# Side-chain swaps in an antibody against a carrier domain

The surface covered by this antibody was a mostly helical patch of a carrier domain-containing protein from Candidatus Chisholmbacteria. It presented a methionine among charged side chains, and beside it a loop with exposed backbone and two nearby arginines.

Target sequence: MNPADNQGNQLNQELKIKSILSDHLGIAVQDLTPNADLREDLNAEELEIADLLMKLEKELAIRISREDAKRIKTVGDILEYFQD

Starting antibody Fv: VH: DVQLQESGPSLVKPSQTLSLTCSVTGDSDSGYGWSWIRKFPGNRLEYMGYVIYSGITIYNPSLKSRISITRDTSKNQYYLDLNSVTTEDTATYYCANYYLDYWGQGTLVTVSA VL: DIVLTQSPATLSVTPGNSVSLSCRASQSIKDNLHWYQQKSHESPRLLIKYADEQESGIPSRFRGRGRGTRFRLSINSVETEDFGMYFCQQEKVIQMTFGGGTKLEIK

Here is the predicted structure of the unmutated complex.
């Protein structure tokens, strides 16, 4: 795996994730900072977060495990989960 | 705890639509959604797909043109429709929760002329 | 598709002896592998989640291990209630798949 391709893929993945978040939550991309808390900063409800995670699973074809779903609190948590 | 029960016909003719209902009762913290799985003769298991409370679905690509999973929120029921069945669709059909740790008892559906 | 290959297909054992069942994934799934038991006329029952985490209420004689592409389910001192089918299942990707199963039967 080429390191430069890896960094480009991670950036493209990050932009895709942020686009999904922006469309789903109605939040501008610039406000989707790594430390932004989905509930407290972005005012997302539990069902809205569940739908968001399911949309991410569908778009990225990766399951979000039960334990990881519990640990996802911020935009940064989402971005880190799909890195690799 | 949650309880799941499959219901529907046990015999379906080829080319018809197989339609099953999953009735869900009990408290469910795993209320993200509900899955359908089938077990063929010979003990092969196949994950078919999933629907969440809001109606978002994920389907096994091998079934995507034939499968529909829907819900009725007022009845807490989840439905499987499989179109254009053949004898190769003969299986025991299970509903289960999203994480597959709660399963219904299963219902055998035979596709035969 | 991530293919899970289980071996052996059938395992005959005398109660009281110990056995080990294998599951191999066609690509790395990290620890995203679960084990199920299915006895005759019953639904699948989750035994082990995430390769080595025993599900609540499962006897301690069931132990899982593995990571990446190679996984095992061990049953120490098999009891008569343990006979049946055992399946592995991966949850790495949304196209979830099951292994072909291992039948555990009385010798």
């Amino acid at each position: 795996m080429n390191p430069a391709d890896n960094q480009g893929n991670q950036l493209n993945q990050e932009l895709k994730i942020k686009s999904i978040l922006s469309d789903h939550l109605g939040i501008a991309v610039q406000d989707l900072t790594p430390n932004a808390d989905l509930r407290e900063d972005l005012n997302a409800e539990e069902l809205e977060i569940a739908d968001l995670l399911m949309k991410l699973e569908k778009e990225l074809a990766i399951r979000i495990s039960r334990e990881d779903a519990k640990r996802i609190k911020t935009v940064g948590d989402i971005l880190e989960y799909f890195q690799d | 705890d949650v309880q799941l029960q499959e219901s529907g016909p046990s015999l379906v003719k080829p080319s018809q639509t197989l339609s099953l209902t999953c009735s869900v009762t009990g408290d469910s913290d795993s209320g993200y959604g509900w899955s359908w799985i089938r077990k063929f003769p010979g003990n092969r298991l196949e994950y078919m797909g999933y629907v969440i409370y809001s109606g978002i679905t994920i389907y096994n690509p091998s079934l995507k043109s034939r499968i529909s999973i829907t819900r009725d929120t007022s009845k807490n029921q989840y439905y499987l429709d499989l179109n254009s069945v053949t004898t190769e669709d003969t299986a025991t059909y299970y509903c289960a929760n999203y994480y597959l740790d709660y399963w219904g008892q299963g219902t055998l559906v035979t596709v035969s002329a | 598709d991530i293919v899970l290959t289980q071996s052996p297909a059938t395992l005959s054992v005398t109660p009281g002896n110990s056995v080990s069942l294998s599951c191999r994934a066609s690509q790395s799934i990290k620890d995203n592998l679960h084990w199920y038991q299915q006895k005759s006329h019953e639904s699948p029952r989750l035994l082990i989640k995430y390769a080595d985490e025993q599900e609540s209420g499962i006897p301690s004689r069931f132990r899982g291990r593995g990571r990446g592409t190679r996984f095992r389910l061990s049953i120490n001192s098999v009891e008569t209630e343990d006979f049946g089918m055992y399946f592995c299942q991966q949850e790495k990707v949304i196209q979830m798949t099951f292994g072909g199963g291992t039948k555990l039967e009385i010798k």

Every structure and binding outcome here was predicted from a modelled interface, not measured. HC and LC mark the antibody's heavy and light chains, each numbered sequentially. Each candidate was compared with the best design so far, called the parent sequence.

At the start, HC Tyr50, Ile52 and Tyr98 surrounded target Met54. HC Tyr98 and the third LC binding loop held target Arg63, while HC Tyr99 and Asp101 met target Arg66.

## HC Leu56, LC Lys31 and LC Val94

Leucine in place of HC Ile56, lysine in place of LC Asp31 and valine in place of LC Ile94 left the calculation essentially indifferent, so the parent sequence stayed. Leucine lay against target Met54, Lys55 and Lys58, where isoleucine had only grazed the helix. Valine kept a backbone hydrogen bond to target Ala61 but lost contact with Arg63, perhaps offsetting that gain. LC position 31 made no steady contact either way.

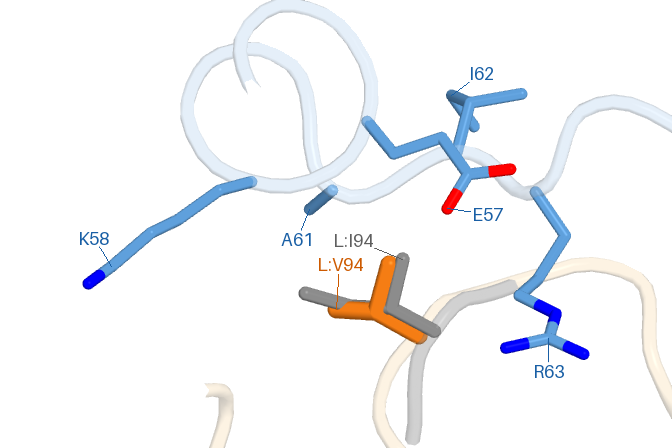
Valine in place of LC Ile94 near target Ala61 and Arg63, with the old side chain gray, the new orange and the target blue. Each close-up shows one of several predicted models, with close polar atoms joined by dashes; the text goes by what most predictions agree on, which may be fewer bonds.

## HC Arg99 and LC Arg50

Arginine in place of both HC Tyr99 and LC Tyr50 was disfavored by the calculation. The rings had rested on target Arg66 and Ser65, respectively. The candidate could not be placed reliably, but positive charge near target Arg66 may have been repelled.

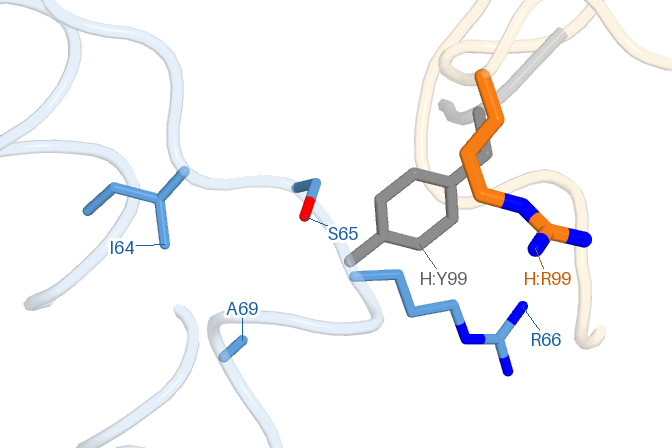
Arginine in place of HC Tyr99, near target Ser65 and Arg66.

## HC Val57 and LC Glu94

Valine in place of HC Thr57, with glutamate in place of LC Ile94, was strongly disfavored. Threonine had shared a backbone hydrogen bond with target Lys58, and isoleucine had touched target Glu57. No trustworthy arrangement emerged, though neighboring glutamates could have repelled each other.

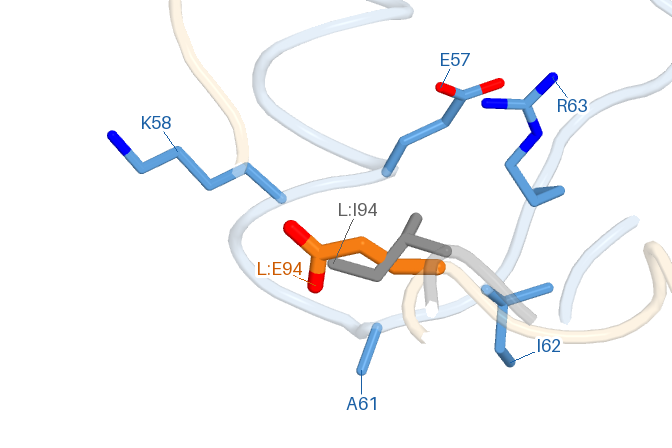
Glutamate in place of LC Ile94, near target Glu57 and Arg63.

## HC Trp57, HC Trp58 and LC Asp94

With tryptophan in place of both HC Thr57 and Ile58, and aspartate in place of LC Ile94, the candidate was heavily disfavored. Its contacts were uncertain. Two bulky rings may have crowded target Lys58, which both original HC residues had met, or the acid may have repelled target Glu57.

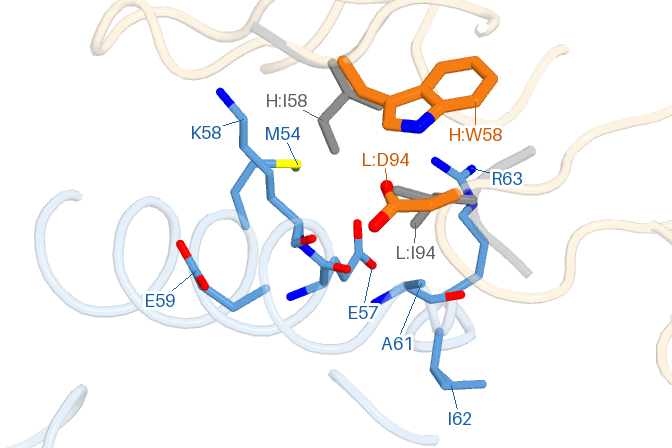
Aspartate in place of LC Ile94 and tryptophan in place of HC Ile58, overlaid on the parent's pose near target Glu57 and Lys58.

## HC His50, Leu56 and Gly58

Histidine in place of HC Tyr50, leucine in place of HC Ile56 and glycine in place of HC Ile58 were neither favored nor disfavored, and were not kept. Histidine gave up target Met54 and only brushed Arg63, while glycine lost target Lys58. New contacts may have compensated: leucine reached target Lys55, HC Tyr53 met target Leu47, and LC Ile94 picked up target Lys58.

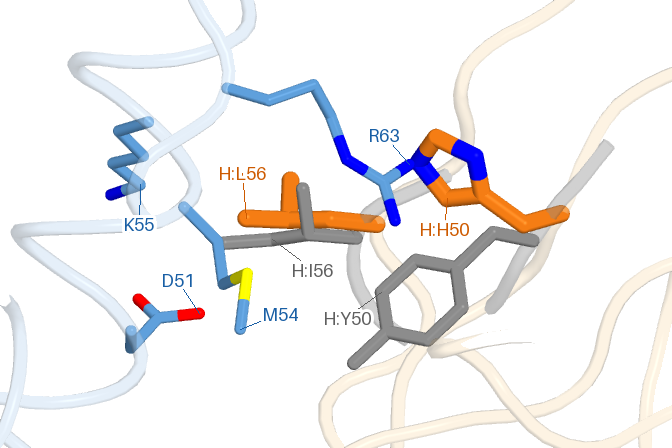
Leucine in place of HC Ile56 and histidine in place of HC Tyr50, near target Met54 and Lys55.

## LC Ala91, Met92 and Leu94

Alanine in place of LC Glu91, methionine in place of LC Lys92 and leucine in place of LC Ile94 were sharply disfavored. All three originals had engaged target Arg63. The new geometry was unresolved, but alanine could not have kept glutamate's salt bridge, a plausible cost.

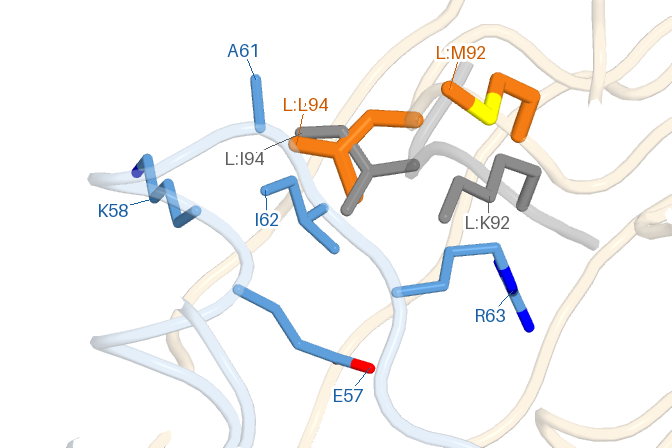
Leucine in place of LC Ile94 and methionine in place of LC Lys92, near target Ala61 and Arg63.

## HC Glu99, LC Phe30 and LC Leu94

This candidate carried glutamate in place of HC Tyr99, phenylalanine in place of LC Lys30 and leucine in place of LC Ile94. The calculation disfavored it and yielded no dependable structure. The swaps removed a ring from target Arg66, eliminated a salt bridge to target Asp84 and changed the branching beside target Ala61; any could have mattered.

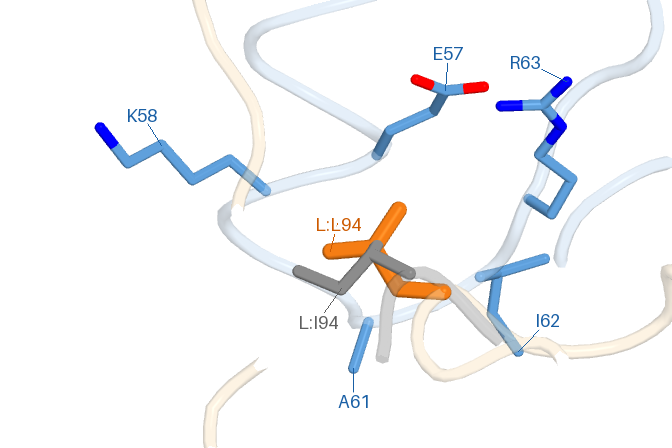
Leucine in place of LC Ile94, near target Glu57 and Ala61.

## HC Thr50 and Phe99

Threonine in place of HC Tyr50 and phenylalanine in place of HC Tyr99 were disfavored by a wide margin. The tyrosines had covered target Met54 and Arg66, respectively. Without a reliable model, the lost ring and the lost hydroxyl both remained possible causes.

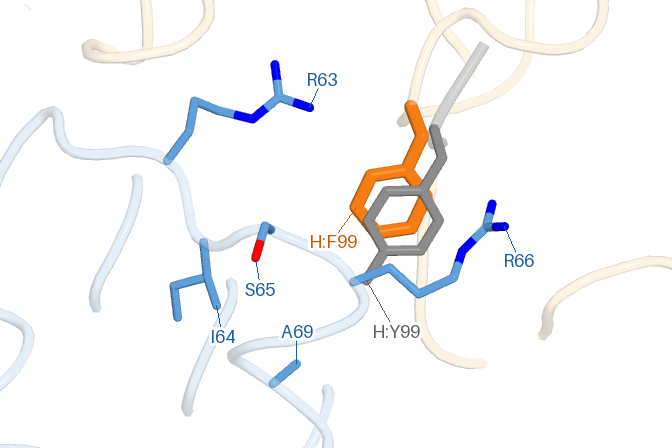
Phenylalanine in place of HC Tyr99, near target Arg66.

## HC Asp54, Phe99 and Asn101

Aspartate in place of HC Ser54, phenylalanine in place of HC Tyr99 and asparagine in place of HC Asp101 were strongly disfavored. Serine had hydrogen-bonded to target Asp51, which an acid might repel, and asparagine lacked the charge that had paired with target Arg66. These remained inferences, since the candidate's placement was uncertain.

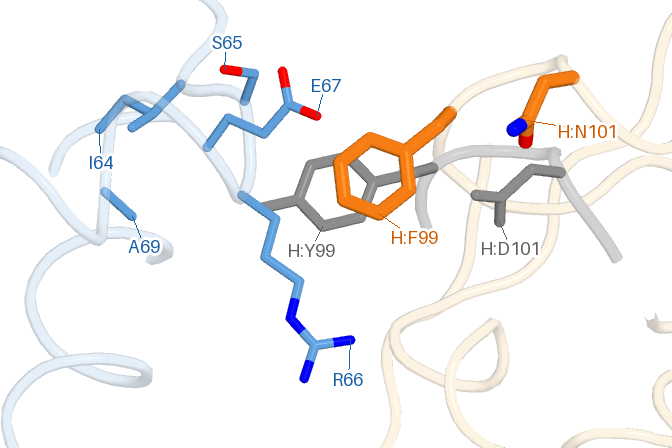
Phenylalanine in place of HC Tyr99 and asparagine in place of HC Asp101, near target Arg66.

## HC Ile32 and Lys52

Given isoleucine in place of HC Tyr32 and lysine in place of HC Ile52, the calculation heavily disfavored the candidate. The originals had touched target Ala50 and Met54, respectively. New contacts could not be assigned, but burying a charge against methionine was a possible penalty.

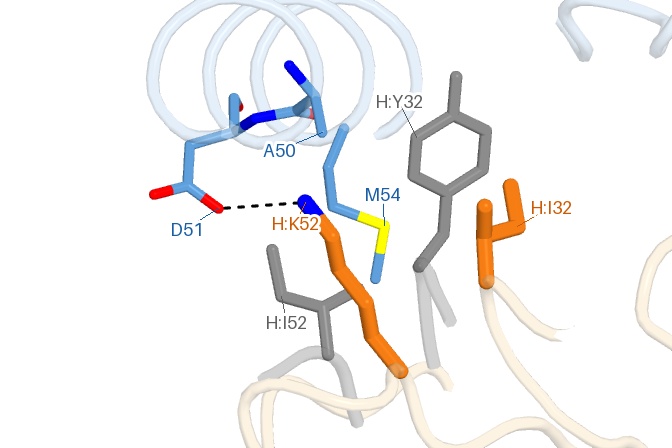
Lysine in place of HC Ile52 and isoleucine in place of HC Tyr32, near target Ala50 and Met54.

## HC Thr58, HC Glu101 and LC Thr94

Threonine in place of both HC Ile58 and LC Ile94, with glutamate in place of HC Asp101, was favored by the calculation and became the parent sequence. LC Thr94 preserved contacts with target Glu57, Ala61 and Arg63, glutamate retained the salt bridge to target Arg66, and HC Thr58 only skimmed target Lys58.

These contacts did not explain the gain. Glutamate's longer reach may have helped, as may an uncharged, polar side chain branched like isoleucine at LC position 94.

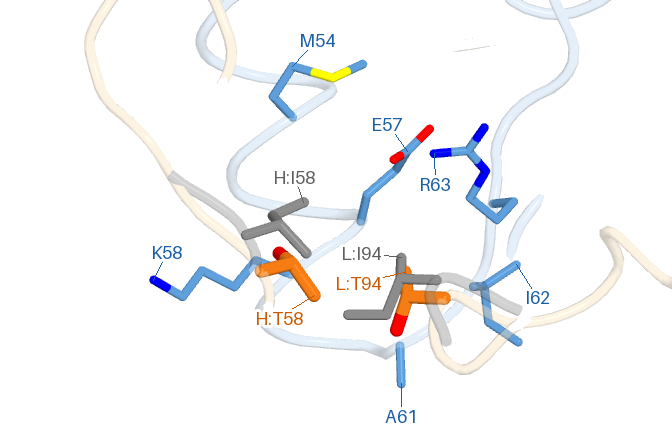
Threonine in place of LC Ile94 and HC Ile58, near target Glu57, Lys58 and Ala61.

## HC Asn32, Phe53 and Asp58

Asparagine in place of HC Tyr32, phenylalanine in place of HC Tyr53 and aspartate in place of HC Thr58 were favored, and all three were carried forward. Asparagine reached target Met54, whereas the parent's tyrosine had no longer made steady contact. Aspartate settled against target Lys58, where opposite charges may have helped, although no salt bridge appeared.

HC Tyr98 also gained contact with target Glu57. There were losses too: the contact of HC position 53 with target Leu47, and hydrogen bonds from HC Tyr50 to target Glu57 and from HC Tyr98 to target Arg63.

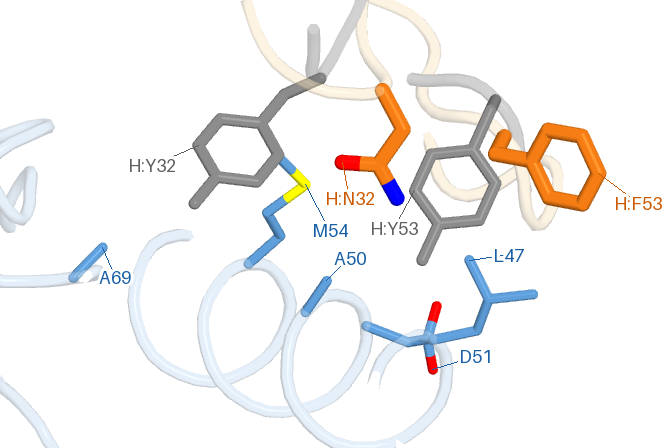
Asparagine in place of HC Tyr32 and phenylalanine in place of HC Tyr53, near target Leu47 and Met54.

## HC Ser52 and Leu56

Serine in place of HC Ile52 and leucine in place of HC Ile56 gave a candidate that the calculation favored, making it the parent sequence. Serine still touched target Met54, while leucine added Met54 to the existing contact with target Lys55. This leucine had appeared in two neutral candidates, so any benefit may have depended on its neighbors, including the smaller serine.

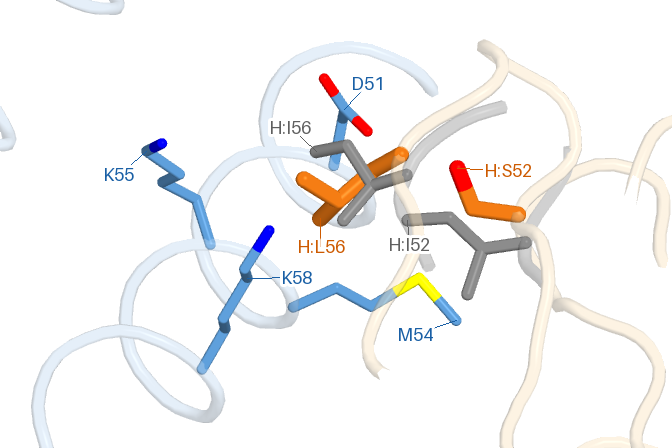
Leucine in place of HC Ile56 and serine in place of HC Ile52, near target Met54 and Lys55.

## HC Lys33, HC Glu58 and LC Phe50

Lysine in place of HC Gly33, glutamate in place of HC Asp58 and phenylalanine in place of LC Tyr50 were strongly disfavored. Lysine pressed against target Met54, which glycine had scarcely reached. Contacts with target Lys58 and Ser65 survived, and HC Leu56 also reached Lys58. The contacts offered no clear explanation, although replacing glycine could have strained the loop.

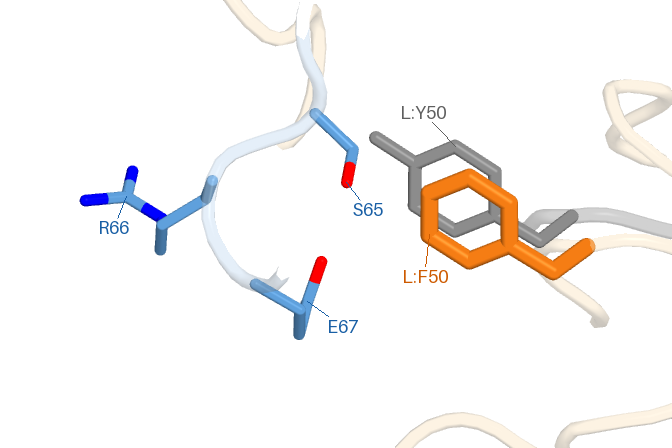
Phenylalanine in place of LC Tyr50, near target Ser65.

## HC Leu33 and Phe98

Leucine in place of HC Gly33 and phenylalanine in place of HC Tyr98 were sharply disfavored. Leucine met target Met54. Phenylalanine kept target Arg63 but lost Met54 and, lacking a hydroxyl, the hydrogen bond to target Glu57. Either that loss or added bulk at HC position 33 could have been responsible.

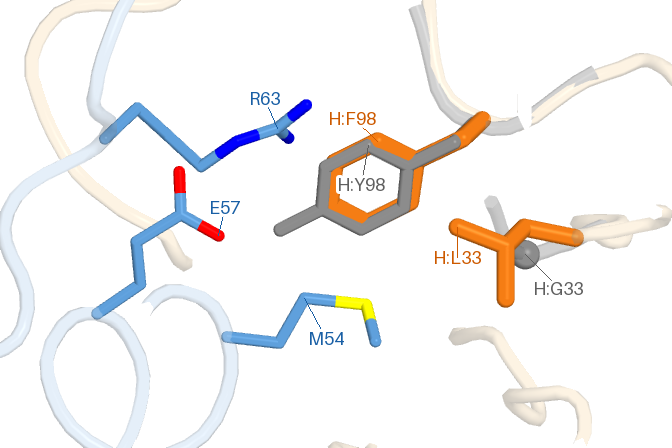
Phenylalanine in place of HC Tyr98 and leucine in place of HC Gly33, near target Met54, Glu57 and Arg63.

## The resulting design and the target's preferences

The best design combined HC Asn32, Ser52, Phe53, Leu56, Asp58 and Glu101 with LC Thr94. The calculation strongly favored it over the start, with moderate confidence in its interface. In this model HC Phe53 did touch target Leu47, and HC Asp29 formed a salt bridge with target Arg66.

Final sequence: VH: DVQLQESGPSLVKPSQTLSLTCSVTGDSDSGNGWSWIRKFPGNRLEYMGYVSFSGLTDYNPSLKSRISITRDTSKNQYYLDLNSVTTEDTATYYCANYYLEYWGQGTLVTVSA VL: DIVLTQSPATLSVTPGNSVSLSCRASQSIKDNLHWYQQKSHESPRLLIKYADEQESGIPSRFRGRGRGTRFRLSINSVETEDFGMYFCQQEKVTQMTFGGGTKLEIK

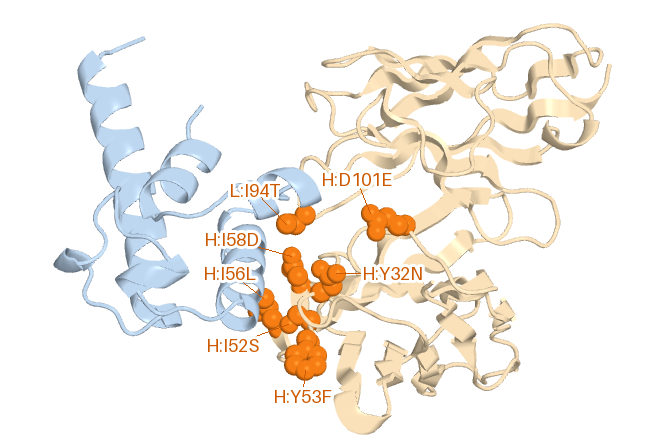
The final complex, with the target pale blue, the binder pale orange and changed side chains as orange spheres.

Along the target's helix, the predictions favored uncharged side chains around Met54: a small serine at HC 52, leucine at HC 56, and tyrosine at HC 98, whose hydroxyl could reach target Glu57. HC Ser54 supplied a hydrogen bond to target Asp51, and HC Asp58 sat beside target Lys58.

Around the loop, they favored an acid and a ring for each arginine: LC Glu91 and HC Tyr98 for target Arg63, and HC Glu101 and Tyr99 for target Arg66. LC Lys92 and the compact LC Thr94 hydrogen-bonded to the target's backbone.

Because swaps always came in groups, the cautions were tentative. The predictions favored avoiding acids at LC 94 or HC 54, lysine at HC 52, added positive charge near target Arg66, bulk at HC 33, and removal of the salt bridges or the interface tyrosines' hydroxyls.